Scientist: A tyrosine sits between an aspartate and a phenylalanine in a late helix of our target, an HTH arsR-type domain-containing protein from Acrocarpospora. The target sequence is: MPRVNAAPKQSPLEKSQEAQYISIFRALSEPLRLEILSLFDDEGRCACTHLEERLPISKSTISYHIKILYEAGLINIRKEGRFYHYDLRTDVFDYFVPDLLERVRGERSTRV

The starting antibody Fv is: VH: EVQLVESGGGLVQPGGSLRLSCAASGFSIKFAIIHWVRQAPGKGLEWVARIHPFFGATRYADSVKGRFTISADTSKNTAYLQMNSLRAEDTAVYYCSRQEPPARYYFAVWGQGTLVTVSS VL: DIQMTQSPSSLSASVGDRVTITCRASQDIDYYLAWYQQKPGKAPKLLIYSADTLQSGVPSRFSGSRSGTDFTLTISSLQPEDFATYYCQQHYSRRLTFGQGTKVEIK

The predicted pose of the binder on its target:
């Protein structure tokens, strides 16, 4: 791969950002986790019971995939009584993988 | 020293156009997210727009969609806000700000602001 | 959009007073709330983020707390330089919104 010009003067990404990119891409490299993300509503929320209703998989399988999304920083988990609710970290998506949520959930980009 | 400097404000008639600049120093805007936030005289703060220059991703407040365009020239380390079809209610001090890395929607770095007055 | 309602709109206090400003979110925003101080003619200055985390260089007399969707900024002993307007801002949603502001005047 030929090198056309001198390296840019800009600082490289911090090492913590590189680790975050890797964690995020690993979390997104699973079709079921993309499907889970598609089930969040327009306000970026999803109840655990909604996933159980929509997905033909066990509660334990849902919990496994939720843990992966959570550990990558892509969602938050809230417990309200005995019920779990999930919230998208849209700030993380917008920073590391902009427009991905629109493509996964069918939302239009507002860049125009 | 991380710094943002706005320029391009002034007096413009309703229906007119104006282009604001936000020159950055001490960091590269290519890997940052730059926002515009405005403040009408005697009023509070209102988010206007943001750009992720590396990906070209933009977002706008509903009050300015279709009239304002945010852009960036990474070679000049500068973001821009093109304001068209200006209205009296667009009168404000316009600040640019940097979203705090890596991903949070809050701002420790602000420019000094530039005043836009839309008046006959 | 998430509405942020501050109270009071303004207050007067003496140097040394304990001052409390509240901000209520129209929905659950977890801990994702920032506080800013703005003096006349100046850009806002970040004081607190994530509800209770003090920004570097901000005096320890400033603190933040959360109870559900209610957030509080406290100035433990008001100083003359604390005369300013204070704004809350939710940083939960990409559609950022600010409270309307609380003006703190020194008697």
């Amino acid at each position: 791969m030929p090198r056309v010009n001198a390296a840019p003067k800009q600082s490289p990404l911090e090492k913590s950002q590189e680790a975050q990119y890797i964690s995020i891409f690993r979390a997104l490299s699973e079709p079921l986790r993309l499907e889970i993300l598609s089930l969040f509503d327009d306000e970026g929320r999803c109840a655990c019971t909604h996933l159980e209703e929509r997905l033909p998989i066990s509660k334990s399988t849902i919990s496994y995939h939720i843990k992966i999304l959570y550990e990558a920083g892509l969602i938050n988990i809230r417990k309200e009584g005995r019920f779990y609710h999930y919230d998208l970290r849209t700030d993380v998506f917008d920073y590391f993988v902009p427009d991905l949520l629109e493509r996964v959930r069918g939302e239009r980009s507002t860049r125009v | 020293e991380v710094q943002l400097v706005e320029s391009g404000g002034g007096l413009v008639q309703p229906g007119g156009s104006l282009r604001l600049s936000c020159a950055a120093s001490g960091f590269s805007i290519k890997f940052a997210i730059i926002h515009w936030v405005r403040q009408a005289p005697g009023k509070g703060l209102e988010w206007v727009a943001r750009i992720h220059p590396f990906f070209g991703a933009t977002r706008y407040a509903d009050s300015v969609k279709g009239r304002f365009t945010i852009s960036a020239d990474t070679s000049k380390n500068t973001a821009y806000l093109q304001m068209n079809s200006l209205r009296a209610e667009d009168t404000a001090v316009y600040y640019c700000s940097r979203q705090e890395p890596p991903a949070r929607y809050y701002f420790a770095v602000w420019g000094q602001g530039t005043l836009v007055t839309v008046s006959s | 959009d998430i509405q942020m309602t501050q109270s009071p709109s303004s207050l007067s206090a003496s140097v040394g007073d304990r001052v409390t400003i509240t901000c209520r979110a129209s929905q659950d925003i977890d801990y994702y709330l920032a506080w800013y101080q703005q003096k006349p003619g100046k850009a806002p200055k970040l004081l607190i983020y994530s509800a209770d985390t003090l920004q570097s260089g901000v005096p320890s007399r400033f603190s933040g707390s959360r109870s559900g969707t209610d957030f509080t900024l406290t100035i433990s002993s008001l100083q003359p330089e604390d005369f300013a307007t204070y704004y809350c801002q939710q940083h939960y949603s990409r559609r950022l919104t600010f409270g309307q502001g609380t003006k703190v005047e020194i008697k």

Colleague: HC and LC mark its heavy and light chains, numbered sequentially along each. Every structure and binding outcome here is a computer prediction, not a measurement.

Scientist: The starting design has no reliable docked position, so its contacts are unknown. Would LC R94K, in CDR-L3, be predicted to bind better or worse?

Colleague: Worse, by prediction. Lysine keeps the charge, but the pose stays uncertain, so no contact explains the drop.

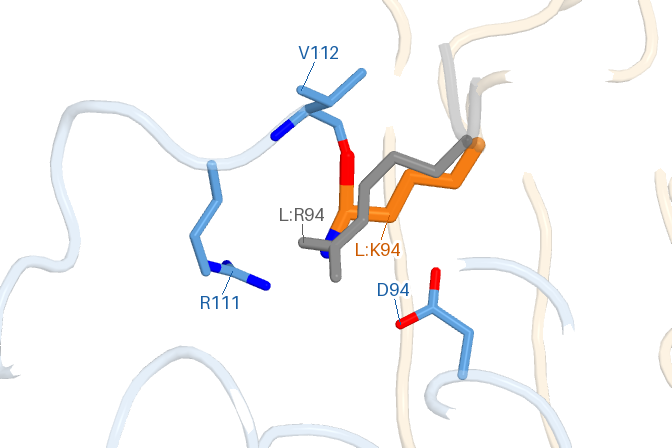
LC R94K near target D94, R111 and V112, with the old side chain gray, the new one orange and target residues blue. Throughout, dashed lines are the polar contacts of just the one model drawn; the discussion ignores those that don't recur across predictions.

Scientist: Is HC Q99E, at an equally unplaced CDR-H3 residue, worth synthesizing for tighter binding?

Colleague: No, it is predicted to bind worse. It adds a negative charge, but still without a trustworthy pose.

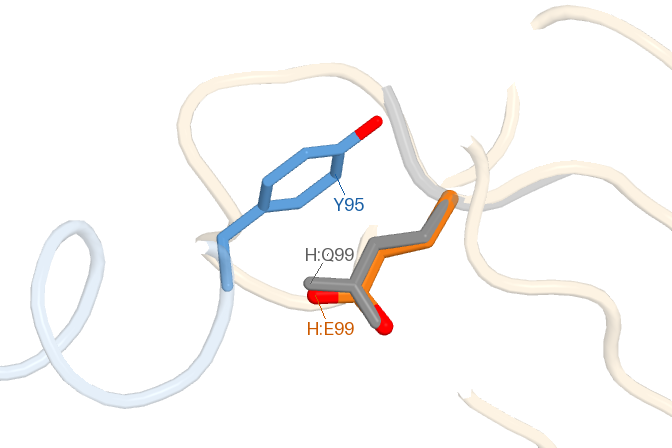
HC Q99E with target Y95.

Scientist: What would you expect from HC R104E and Y105K with LC Y92K, none having known contacts?

Colleague: I'd expect weaker binding. This mutant reverses a charge and swaps two aromatics for lysines, and its docking remains unresolved.

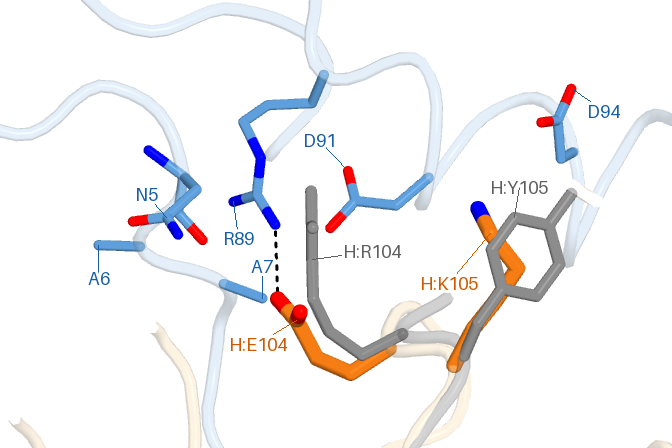
HC R104E and Y105K with target R89, D91 and D94.

Scientist: What happens to affinity with HC R50Y, A57Y and P101V, again with no contacts to go on?

Colleague: Predicted affinity falls. Two extra rings in CDR-H2 and one less proline in CDR-H3 leave the placement doubtful, so the starting design stays.

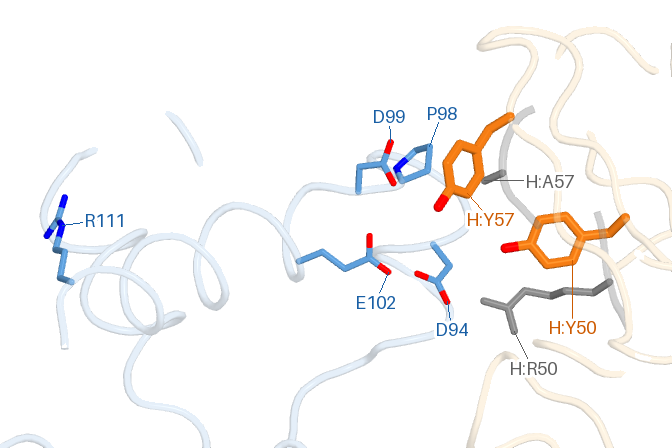
HC R50Y and A57Y with target D94, P98 and D99.

Scientist: Do HC Q99E, A103P and R104G, all in the unplaced CDR-H3, make the association less stable?

Colleague: No, it is modelled as more stable, making this the best design so far. A pose emerges: the HC G104 backbone hydrogen-bonds to target D91, HC P103 grazes target R89 and D91, and HC E99 brushes target Y95. Since Q99E alone does worse, proline and glycine may be shaping the loop to fit.

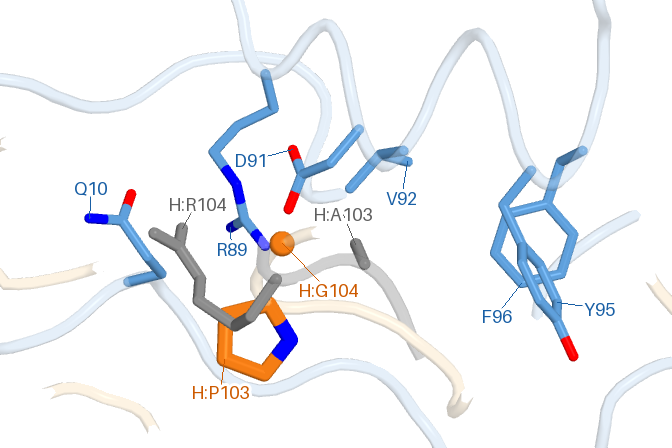
HC A103P and R104G with target R89, D91 and Y95.

Scientist: HC H52, in CDR-H2, hydrogen-bonds to the target Y95 backbone and rests against target P98. Should I order H52N?

Colleague: Yes, predicted binding improves, so it is carried forward. Asparagine keeps the backbone bond and adds one to target Y21. The pose shifts, bringing HC F31 against target E18 and Y21, and HC F54 against target Y21, though some contacts go, including HC G104's bond. The smaller amide probably lets those rings settle while bridging two helices itself.

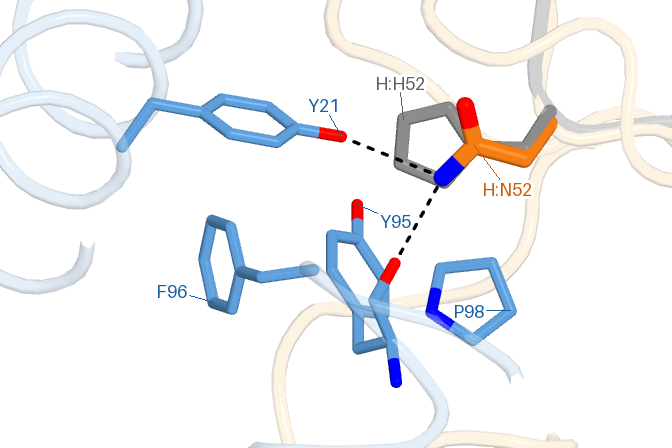
HC H52N with target Y21, Y95 and P98.

Scientist: HC I33 leans on target Y95, HC P103 skims target D91, and LC Y31 has no lasting contact. Is HC I33V and P103A with LC Y31D worth making?

Colleague: No, its predicted binding is weaker. Valine still meets target Y95, and alanine reaches target V92 and Y95. But HC F54 loses target F25, HC F55 loses target V97, and HC P102 loses target D91. Those losses may outweigh the gains, which include a salt bridge from HC R50 to target D94.

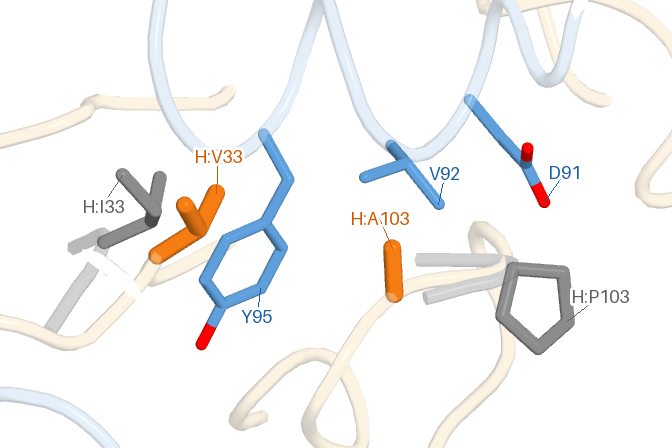
HC I33V and P103A with target D91, V92 and Y95.

Scientist: HC R59 forms a salt bridge with target D99, LC Y92 grazes target R111, and HC I33 meets target Y95. What should HC I33P and R59N with LC Y92S do?

Colleague: They are expected to weaken binding greatly. Proline keeps touching target Y95, but the asparagine and serine find no steady partners. The pose moves and HC N52 loses target Y21. Removing the charge pair plausibly contributes, though it isn't isolated.

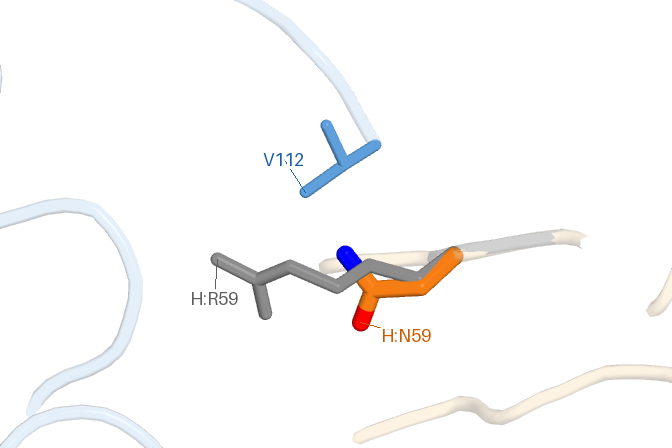
HC R59N with target V112.

Scientist: HC E99 lies against target Y95, HC P101 brushes target L13, Q17 and Y95, and HC P103 skims target D91. What happens to affinity with E99Q, P101E and P103A?

Colleague: Computed affinity falls sharply, and the pose becomes unreliable. Removing two prolines may loosen CDR-H3, so even lightly touching residues could matter for shape.

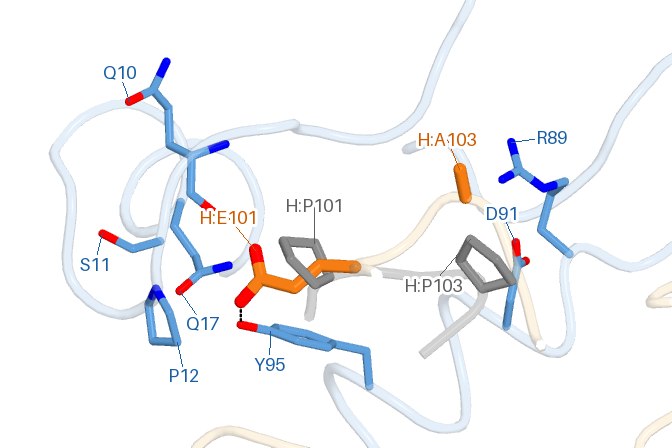
HC P101E and P103A with target Q17, D91 and Y95.

Scientist: HC F55 covers target F25, V97 and P98, LC R94 pairs with target D94 and E102, and HC I33 meets target Y95. Do HC I33V and F55L with LC R94K destabilize the complex?

Colleague: No, predicted stability rises, and all three are kept. Valine holds target Y95, leucine retains only target V97, and lysine just brushes target V112. These thinner contacts don't explain the gain. I33V and R94K both appear in earlier losing mutants, so context may matter.

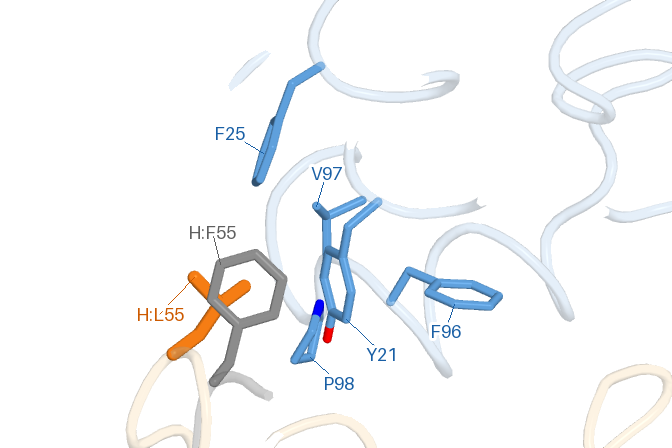
HC F55L with target F25, V97 and P98.

Scientist: HC A57 touches target P98, while HC Y106 and LC L96 have no steady partners. Is predicted binding better or worse with HC A57V and Y106R plus LC L96I?

Colleague: Better, by prediction, giving a new best design so far. Valine stays on target P98, perhaps covering its nonpolar ring more fully, and the other two remain out of contact. Elsewhere, HC P101 settles against target Y95, LC Y32 hydrogen-bonds to target T90, and LC K94 pairs with target D99. The credit can't be divided.

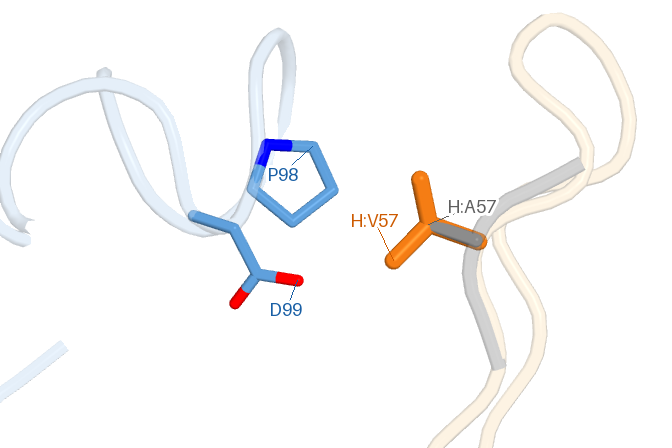
HC A57V with target P98 and D99.

Scientist: HC R59 now pairs with target D94 and D99, and HC F27 grazes target S11. HC Y105 bonds to the target T90 backbone and lies along target D91 and D94. Are F27Y, R59Y and Y105Q worth synthesizing together?

Colleague: No, they are expected to bind far worse. HC Y27 still grazes target S11, and HC Q105 keeps only target D91. HC Y59 touches target P98 and hydrogen-bonds to target D99, but a neutral hydroxyl probably can't replace arginine's charge between two aspartates.

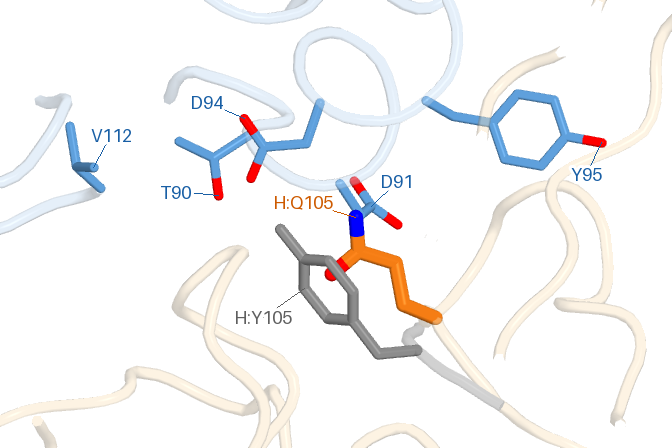
HC Y105Q with target T90, D91 and D94.

Scientist: HC V57 sits on target P98, HC Y105 spans target T90, D91 and D94, and LC D30 has no stable contact. What do you expect from HC V57L and Y105F with LC D30G?

Colleague: Weaker binding is predicted. Leucine only skims target P98, and neither phenylalanine nor glycine holds a contact. HC R50 and N52 lose their bonds to the target backbone, so the longer leucine may be unsettling CDR-H2.

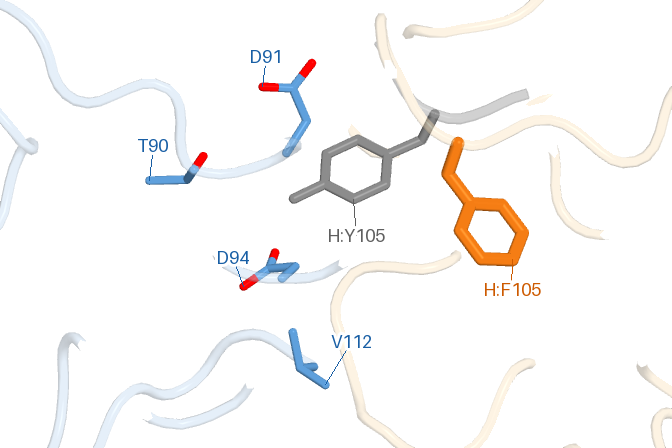
HC Y105F with target T90, D91 and D94.

Scientist: HC F31 lies across target E14, Q17, E18 and Y21, HC F54 meets target Y21 and F25, and HC E100 brushes target Y95. What happens to affinity with F31T, F54M and E100D?

Colleague: Predicted affinity drops steeply. Threonine makes backbone hydrogen bonds to target Q17 and Y95, methionine keeps only target Y21, and aspartate still brushes target Y95. The pose shifts and HC N52 loses target Y21. Broad, flat rings probably cover this helix face better.

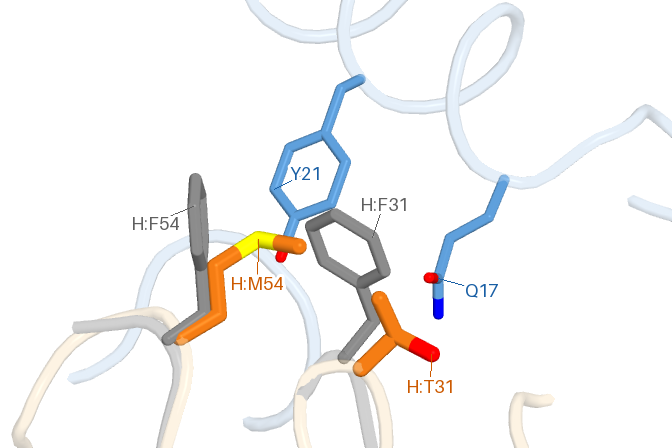
HC F31T and F54M with target Q17 and Y21.

Scientist: HC R50 holds target D94 by a salt bridge and a backbone bond, LC Y92 rests on target R111, and HC F31 covers that helix. Do HC F31Y and R50T with LC Y92H destabilize the association?

Colleague: Yes, in the model. Tyrosine gives up target E14 but hydrogen-bonds to target E18 and, through backbone, target Y95. Threonine and histidine make no lasting contacts, and the pose shifts. Losing the hold on target D94 may matter more than the added hydroxyl.

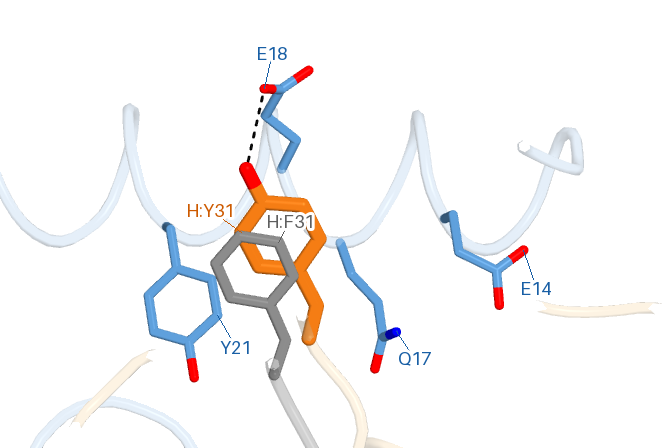
HC F31Y with target E14, Q17, E18 and Y21.

Scientist: HC A32 grazes target Y95, LC Y32 bonds to target T90 and R111, and HC Y105 spans target T90, D91 and D94. Would HC A32S and Y105A with LC Y32F be expected to bind better or worse?

Colleague: Neither; predicted binding is about the same, so the best design so far stays. Serine still grazes target Y95, alanine loses contact, and phenylalanine moves against target D91. Both tyrosines' hydrogen bonds look dispensable, or compensated here, which cautions against blaming HC position 105 for earlier drops.

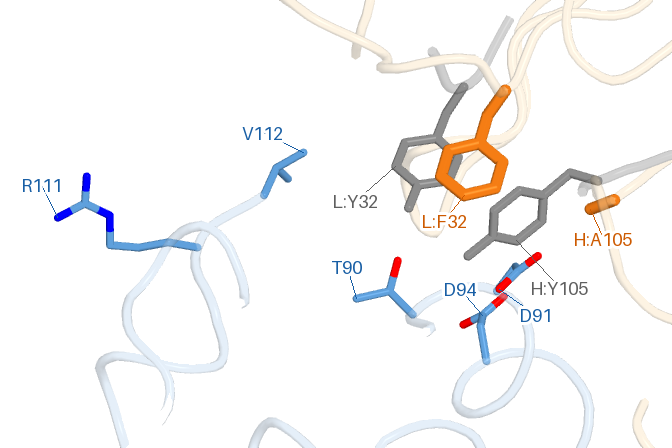
LC Y32F and HC Y105A with target T90, D91 and R111.

Scientist: Which design comes out best overall?

Colleague: The one carrying HC I33V, H52N, F55L, A57V, Q99E, A103P, R104G and Y106R, with LC R94K and L96I. It has a confident modelled interface and is predicted to bind far better than the start: VH: EVQLVESGGGLVQPGGSLRLSCAASGFSIKFAVIHWVRQAPGKGLEWVARINPFLGVTRYADSVKGRFTISADTSKNTAYLQMNSLRAEDTAVYYCSREEPPPGYRFAVWGQGTLVTVSS VL: DIQMTQSPSSLSASVGDRVTITCRASQDIDYYLAWYQQKPGKAPKLLIYSADTLQSGVPSRFSGSRSGTDFTLTISSLQPEDFATYYCQQHYSKRITFGQGTKVEIK

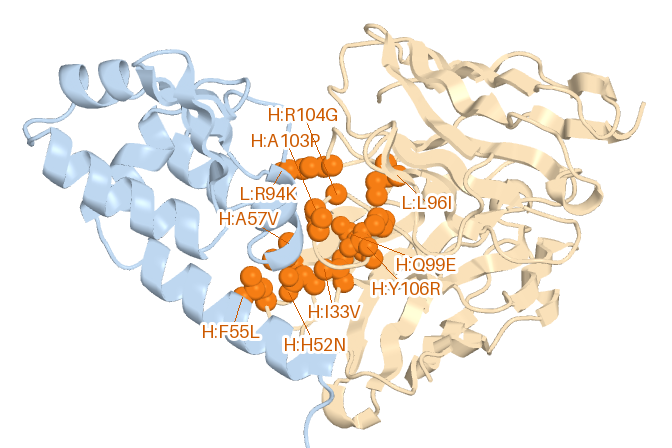
The whole final complex, with the target pale blue, the binder pale orange and side chains that differ from the start as orange spheres.

Scientist: So what does this target want?

Colleague: The predictions favor surrounding target Y95 with compact nonpolar residues, HC V33, P101 and P102, in a proline-rich CDR-H3 whose G104 backbone bonds to target D91. Asparagine at HC 52, the only improvement isolated to one mutation, links target Y21 to the target Y95 backbone. Rings at HC 31 and 54 suit the surface around target Y21, while HC L55 and V57 suit target V97 and P98. Acidic target D94, D99 and E102 favor positive partners: HC R50, HC R59 and LC K94.

The predictions argue against neutralizing those arginines, removing both rings or replacing CDR-H3 prolines, although that evidence comes from combined mutations. Extra hydrogen bonds alone don't ensure better predicted binding.